The target is the small ribosomal subunit protein eS24 from Nanoarchaeota.

Target sequence: MEINIINREKNELFNREELVVKIDHKNEATPKRDDIKSKVAAMVGKDDKLVVVRKIITEYGKQSSKAYINVYDDQNLLLKLEPKHILKRNKIIQ

Starting binder sequence: GQWIELRDPDGREVTVLIQRRSDDSVEALVILRDPRTDEVDFAVAARFGRDGRPVILDIYAADGDLEKAARRFRRLSDEIRAAILAAQ

The predicted pose of the binder on its target:
């Protein structure tokens, strides 16, 4: 799985970075949220718990995907801004 | 950060995050969520003085209607100020 950041913007109101990443997974299984989350966290130098994968859209014959990701500096803000179902899906809460 | 929870007249959850306190004002992020999706419906960063109209510093609306979001915020602003003062 190869990940490239194709857009990266600071949202000053919510004090977070909003990323769009492209994931190339030709001849591989569909990427798991946890694997994307861990890889992006490493790419941006953040703890996994500060990275929230909002949405994954598989494109063009399942050879690539786009992921929409929020990156925080402050976990308290993350916990208050993200919907509960997103927090659960990202294994930040149970 | 200090958090305050309250409800608007329609029963919607309103969250107030205190971002900065000074002697004469409080800067806060006010968040209203859609109860169906738990997504942010609108959000306002504002400076609250001891009285008067808060100063809107930044604003977001999920539907893009910033005037409606500002009107809804202003209708809640006295209640939000009261909650901020009570939490001191």
């Amino acid at each position: 799985m190869e990940i490239n950041i194709i857009n990266r913007e600071k949202n000053e109101l919510f004090n977070r970075e909003e990323l769009v990443v492209k994931i190339d997974h030709k001849n591989e299984a569909t990427p798991k949220r946890d694997d994307i989350k861990s890889k992006v966290a490493a790419m941006v130098g953040k703890d996994d718990k500060l990275v929230v994968v909002r949405k994954i859209i598989t494109e063009y014959g399942k050879q690539s995907s786009k992921a929409y990701i929020n990156v925080y500096d402050d976990q308290n803000l993350l916990l208050k801004l993200e919907p509960k179902h997103i927090l659960k899906r990202n294994k930040i809460i149970q | 950060g200090q958090w305050i929870e309250l409800r608007d007249p329609d029963g919607r959850e309103v969250t107030v995050l205190i971002q900065r306190r000074s002697d004469d004002s409080v800067e806060a992020l006010v968040i209203l969520r859609d109860p169906r999706t738990d997504e942010v419906d609108f959000a306002v960063a504002a400076r609250f003085g001891r009285d008067g109209r808060p100063v809107i510093l930044d604003i977001y609306a999920a539907d893009g209607d910033l005037e409606k979001a500002a009107r809804r915020f202003r209708r809640l602003s006295d209640e939000i100020r009261a909650a901020i003062l009570a939490a001191q």

Every structure and binding effect described here is computed rather than measured.

What happens to binding when the starting binder, our first reference, takes the mutations leucine 29 to serine and tyrosine 60 to lysine?

Result: Decline, predicted to be large. Both strand positions still touch target Leu13, and Ser29 adds backbone hydrogen bonds there and at target Glu12. But Lys60 gives up the tyrosine's contact with target Phe14, and the binder shifts, losing the salt bridge from its Glu39 to target Arg54. Polar side chains probably cover this hydrophobic patch poorly.

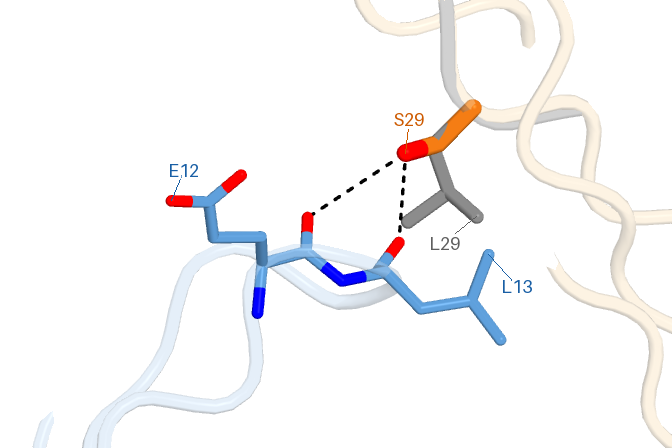
Leucine 29 to serine beside target Glu12 and Leu13, with the old side chain gray, the new one orange and the target blue. These views use one predicted model apiece and draw its polar contacts as dashes; some don't hold up in repeat predictions, and the text doesn't count them.

True or false: mutating glutamate 39 to tryptophan and valine 40 to glutamine would cost the binder some binding.

Result: True, a large loss is predicted. In this loop, Trp39 trades target Arg54 and Pro83 for His85. Gln40 hydrogen-bonds to the backbone of target Lys80 and Leu81, but the binder moves and its Arg33 loses those same partners. The new bonds seem merely to replace old ones, leaving the salt bridge uncompensated.

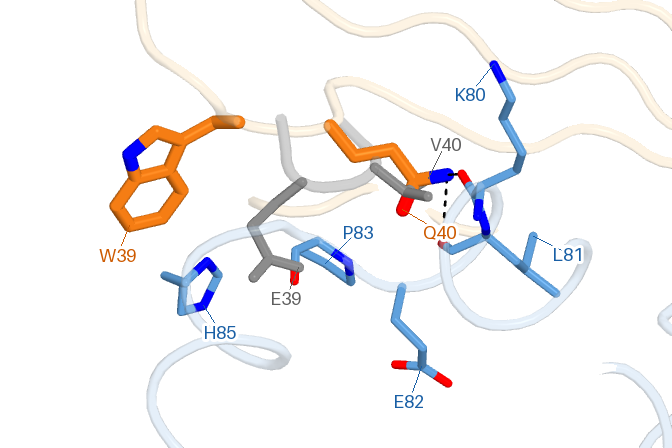
Glutamate 39 to tryptophan and valine 40 to glutamine near target Lys80, Leu81, Pro83 and His85.

Briefly, what is the expected effect of glycine 49 to aspartate with tyrosine 60 to tryptophan?

Result: They are expected to diminish binding. Trp60 lies against target Leu13 and Phe14, as the tyrosine does, and loop position 49 has no lasting contact either way. The contacts do not explain the decline, though losing a glycine can strain a loop.

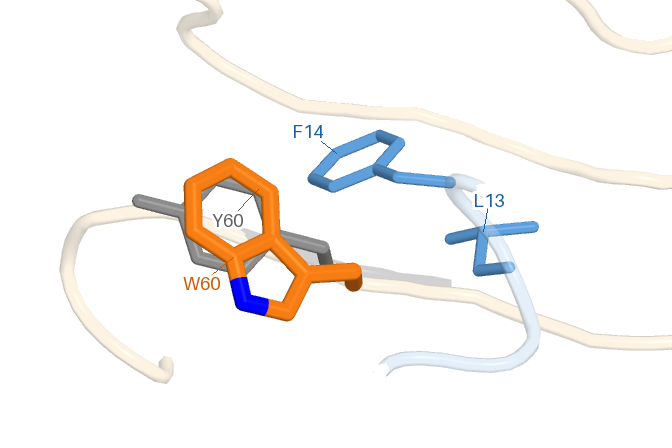
Tyrosine 60 to tryptophan beside target Leu13 and Phe14.

Does binding rise after leucine 17 to phenylalanine and aspartate 38 to methionine?

Result: No, it falls steeply in the prediction, and the binder cannot be placed reliably. In the reference, Leu17 only grazes target Leu77, while Asp38 rests on target Pro83 and hydrogen-bonds to the backbone of Lys84. Methionine's side chain is poorly suited to that bond, and phenylalanine may crowd its strand; either could matter.

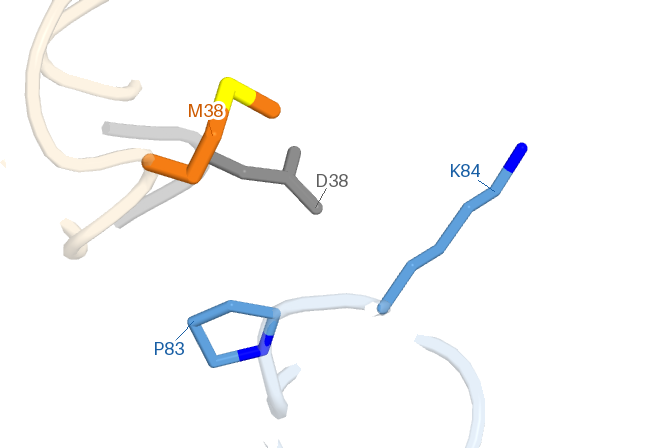
Aspartate 38 to methionine, with target Pro83 and Lys84.

Do tryptophan 3 to glutamate and aspartate 58 to tryptophan hurt binding?

Result: Yes, they are predicted to hurt it badly. On the first strand, Glu3 forms a salt bridge with target Lys80 but loses the ring's contact with target Leu77. Trp58 keeps target Leu13 and adds Glu12. Since binder Glu5 already pairs with that lysine, another acid may be worth less than an aromatic ring.

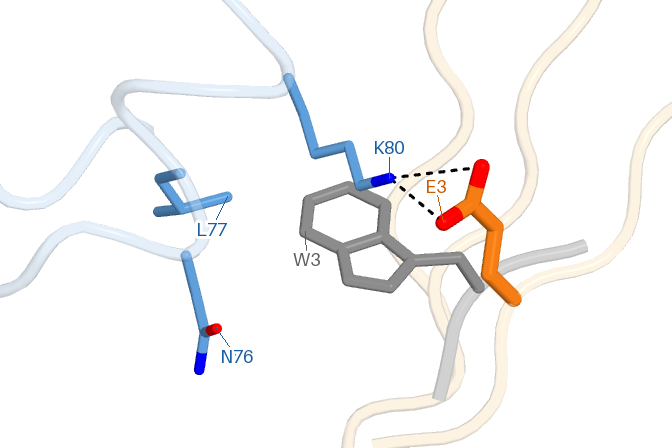
Tryptophan 3 to glutamate near target Asn76, Leu77 and Lys80.

What verdict describes the binding consequence of leucine 29 to valine with glutamate 39 to tyrosine?

Result: Decline, as modelled. Val29 still reaches target Leu13. Tyr39 keeps target Pro83 and hydrogen-bonds to His85, but the salt bridge to target Arg54 disappears, and binder Arg33 lets go of target Leu81. A neutral ring may be an inadequate substitute for the charge pair.

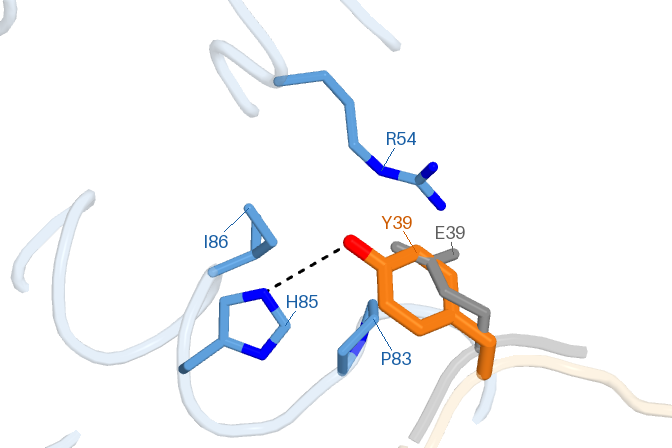
Glutamate 39 to tyrosine among target Arg54, Pro83 and His85.

True or false: arginine 33 to asparagine with alanine 45 to valine would sacrifice binding.

Result: True, the computed loss is large, with no dependable placement of the binder. From the third strand, Arg33 lies against target Leu81 and hydrogen-bonds to the backbone there and at Lys80. Asparagine is probably too short to do likewise. Ala45 only brushes target Leu13, and the valine's share of the loss is unknown.

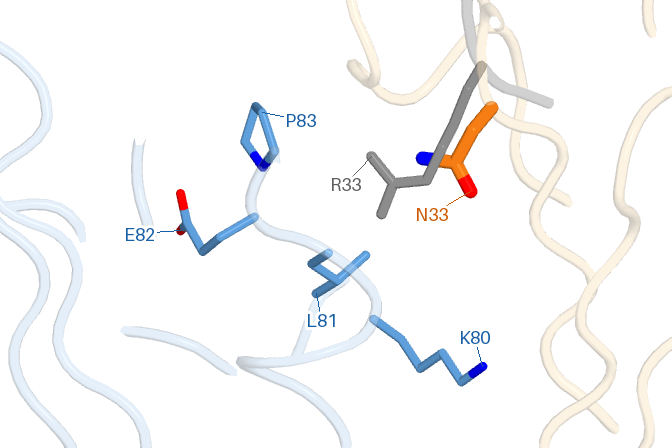
Arginine 33 to asparagine, with target Lys80, Leu81, Glu82 and Pro83.

What should we expect from glutamate 5 to phenylalanine and leucine 29 to asparagine?

Result: Binding is expected to diminish greatly, and no trustworthy complex emerges. Phenylalanine cannot make Glu5's salt bridge to target Lys80, and asparagine puts a polar amide where Leu29 meets target Leu13. The variant plausibly weakens two anchors at once.

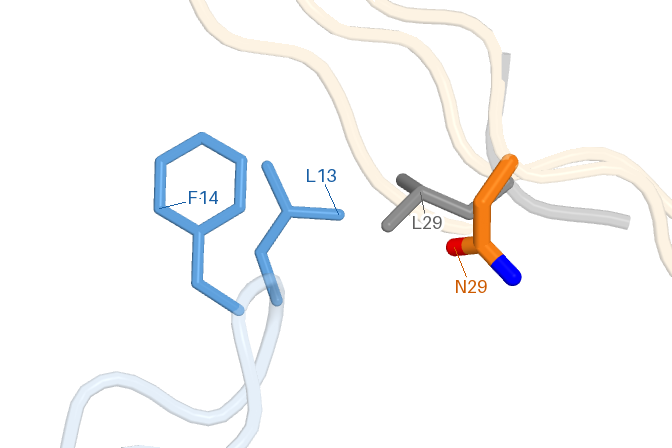
Leucine 29 to asparagine, overlaid on the reference pose beside target Leu13 and Phe14.

Can you determine whether binding rises after glutamate 39 to alanine and alanine 45 to arginine?

Result: Predicted binding falls sharply. Ala39 loses both target Arg54 and Pro83. Arg45, on the fourth strand, gains hydrogen bonds to the backbone of target Glu12 and Leu13, while binder Arg33 loses its bond to target Leu81. Again, new backbone bonds apparently fail to offset the losses.

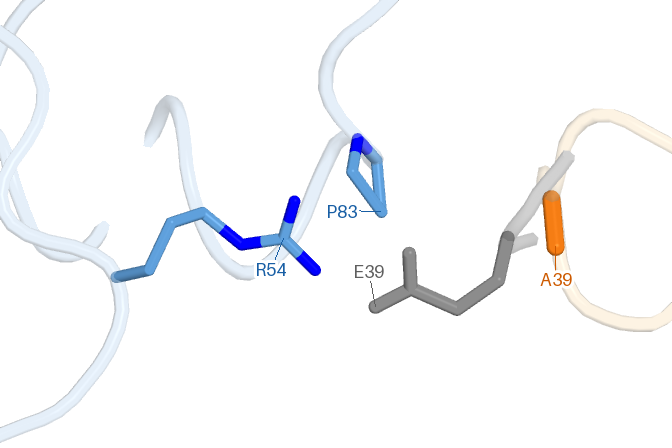
Glutamate 39 to alanine near target Arg54 and Pro83.

Is binding hurt by glutamate 39 to lysine together with alanine 43 to glutamate?

Result: Yes, severely in the model, which leaves the binder's position uncertain. In the reference arrangement, Lys39 would face the like charge of target Arg54, and Glu43 would put a charge where alanine touches target Phe14. Both look unfavorable.

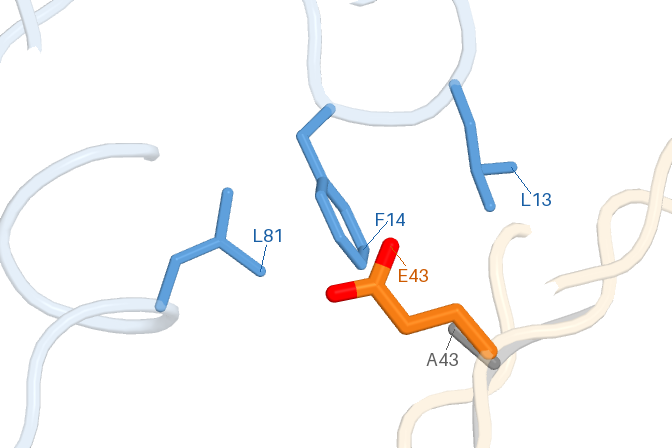
Alanine 43 to glutamate, overlaid on the reference pose near target Leu13, Phe14 and Leu81.

What follows for binding from arginine 33 to glutamate and isoleucine 59 to valine?

Result: Decline, and a large one by computation. Glu33 forms a salt bridge with target Lys80, replacing the arginine's backbone bonds and its contact with target Leu81. Binder Trp3 also loses that lysine, while position 59 still only skims target Leu13. Backbone carbonyls need a hydrogen-bond donor, which likely makes glutamate a poor fit.

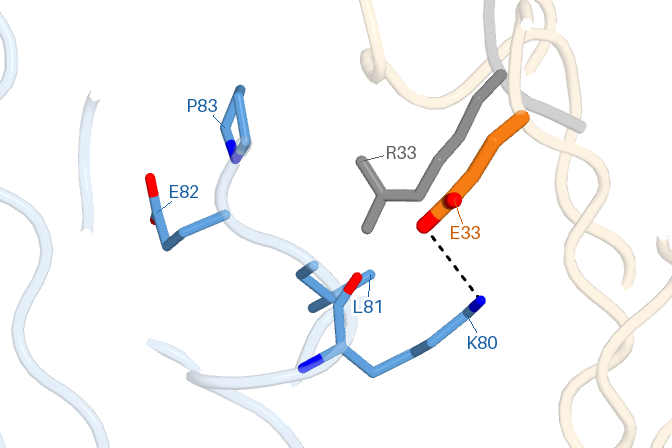
Arginine 33 to glutamate beside target Lys80, Leu81, Glu82 and Pro83.

True or false: tryptophan 3 to phenylalanine with leucine 32 to valine would cost binding.

Result: False, the binder is predicted to gain binding. Phe3 stays against target Lys80 and exchanges Leu77 for Asn76. Position 32 has no persistent target contact before or after. The smaller ring may suit this helix better, although the valine could act through the binder's fold. This variant becomes the reference.

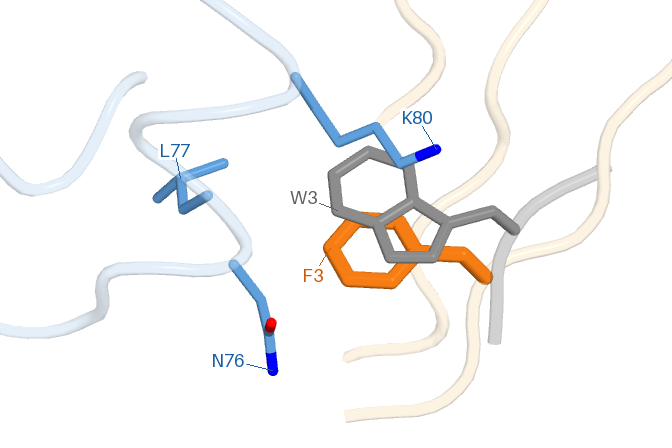
Tryptophan 3 to phenylalanine beside target Asn76, Leu77 and Lys80.

What is the expected effect of threonine 15 to leucine and aspartate 38 to serine?

Result: Binding is expected to drop a long way, with no reliable docked position. Thr15, on the second strand, sits against target Lys80, where leucine may be too bulky. Serine is shorter than Asp38 and uncharged, so it may miss the backbone of target Lys84.

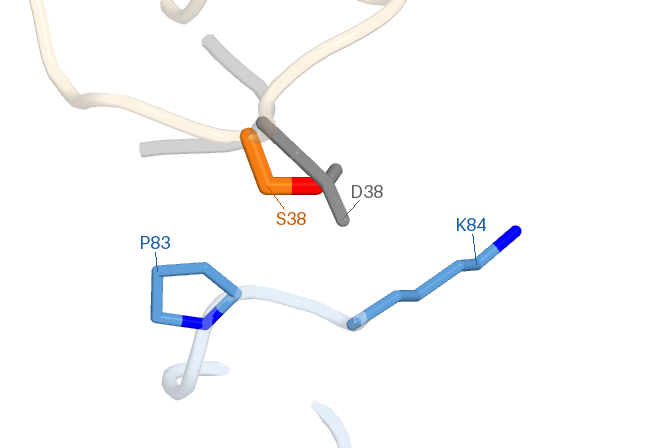
Aspartate 38 to serine, with target Pro83 and Lys84.

Does binding rise after threonine 15 to valine and leucine 17 to alanine?

Result: Yes, it is predicted to rise. Val15 keeps the contact with target Lys80, and Ala17, like the leucine, hardly reaches target Leu77, so the contacts do not explain the gain. Valine retains threonine's shape with a methyl replacing the hydroxyl, which may suit lysine's hydrocarbon stem. Both mutations join the reference.

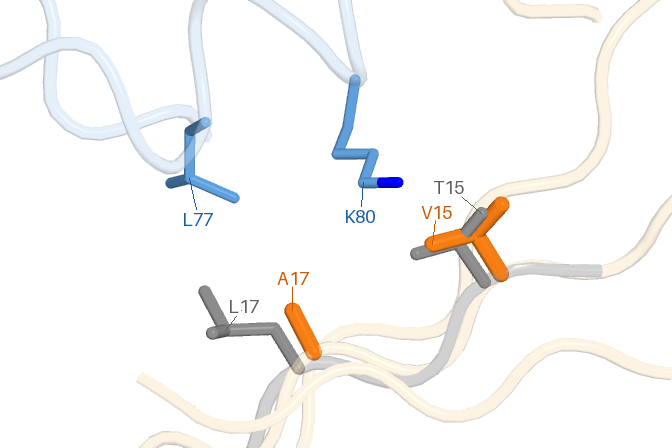
Threonine 15 to valine and leucine 17 to alanine near target Leu77 and Lys80.

Do arginine 33 to lysine and tyrosine 60 to tryptophan hurt binding?

Result: No, they help in the prediction. The reference's Arg33 bonds to the backbone of target Lys80, Leu81 and Glu82; Lys33 keeps only the first. Trp60 covers target Leu13 and Phe14, whereas the tyrosine by now touches only Phe14. Binder Val40 settles against target Leu81, and binder Asp38 gains a salt bridge to target Lys84. Trp60 earlier accompanied a decline, so its effect may depend on context, or Asp49 may have caused that loss. Both mutations are carried forward.

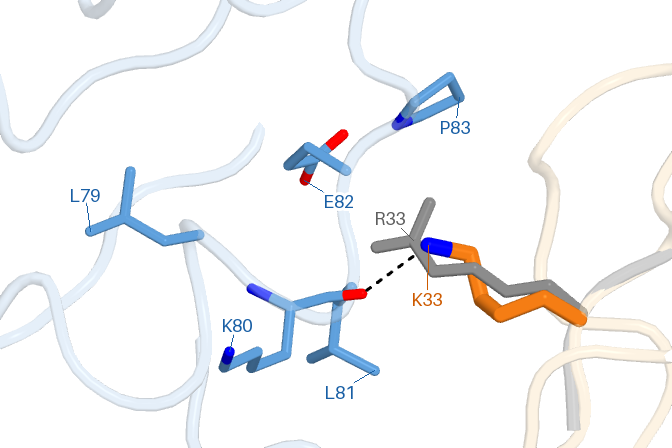
Arginine 33 to lysine beside target Lys80, Leu81 and Glu82.

Which verdict describes binding after leucine 29 to isoleucine and alanine 43 to methionine?

Result: Decline, modelled as large. Leu29 presses against target Leu13 and Leu77, but Ile29 scarcely meets either. Met43 keeps target Phe14 and adds Leu13 and Leu81. Its extra bulk may crowd the patch, or isoleucine may branch in the wrong place. The reference stands.

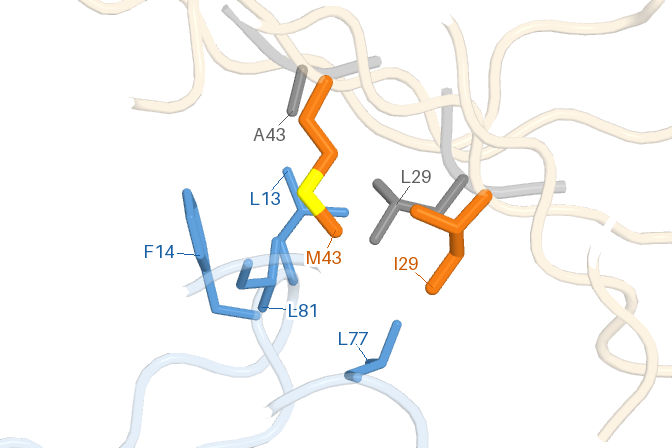
Leucine 29 to isoleucine and alanine 43 to methionine among target Leu13, Phe14, Leu77 and Leu81.

The best design overall therefore carries Phe3, Val15, Ala17, Val32, Lys33 and Trp60. It is predicted to bind far better than the start, with a confidently modelled interface.

Final binder sequence: GQFIELRDPDGREVVVAIQRRSDDSVEALVIVKDPRTDEVDFAVAARFGRDGRPVILDIWAADGDLEKAARRFRRLSDEIRAAILAAQ

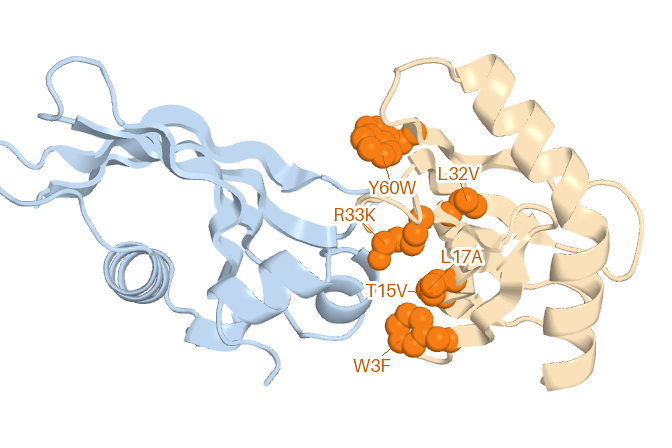
The final complex, with the target pale blue, the binder pale orange and the mutated side chains as orange spheres.

What does this target want from a binder? Mutations came in pairs, so each preference is an inference. Over target Leu13, Phe14, Leu77 and Leu81, the predictions favor a closely fitted nonpolar surface: binder Leu29, Ile31, Val40, a small Ala43 and an aromatic residue at 60, with Asp58 alongside. Around target Lys80, they favor binder Phe3 and Val15 for packing, Glu5 for a salt bridge, and a long, positive hydrogen-bond donor at 33 for the backbone. In the binder's loop, they favor Asp38 and Glu39, which rest on target Pro83 and pair with Lys84 and Arg54, respectively.

The predictions argue against removing those acids, replacing binder Leu29 even with a close relative, enlarging Ala43 or Ala45, or putting a short or acidic side chain at 33. They also caution against buying a new contact at the price of an established one.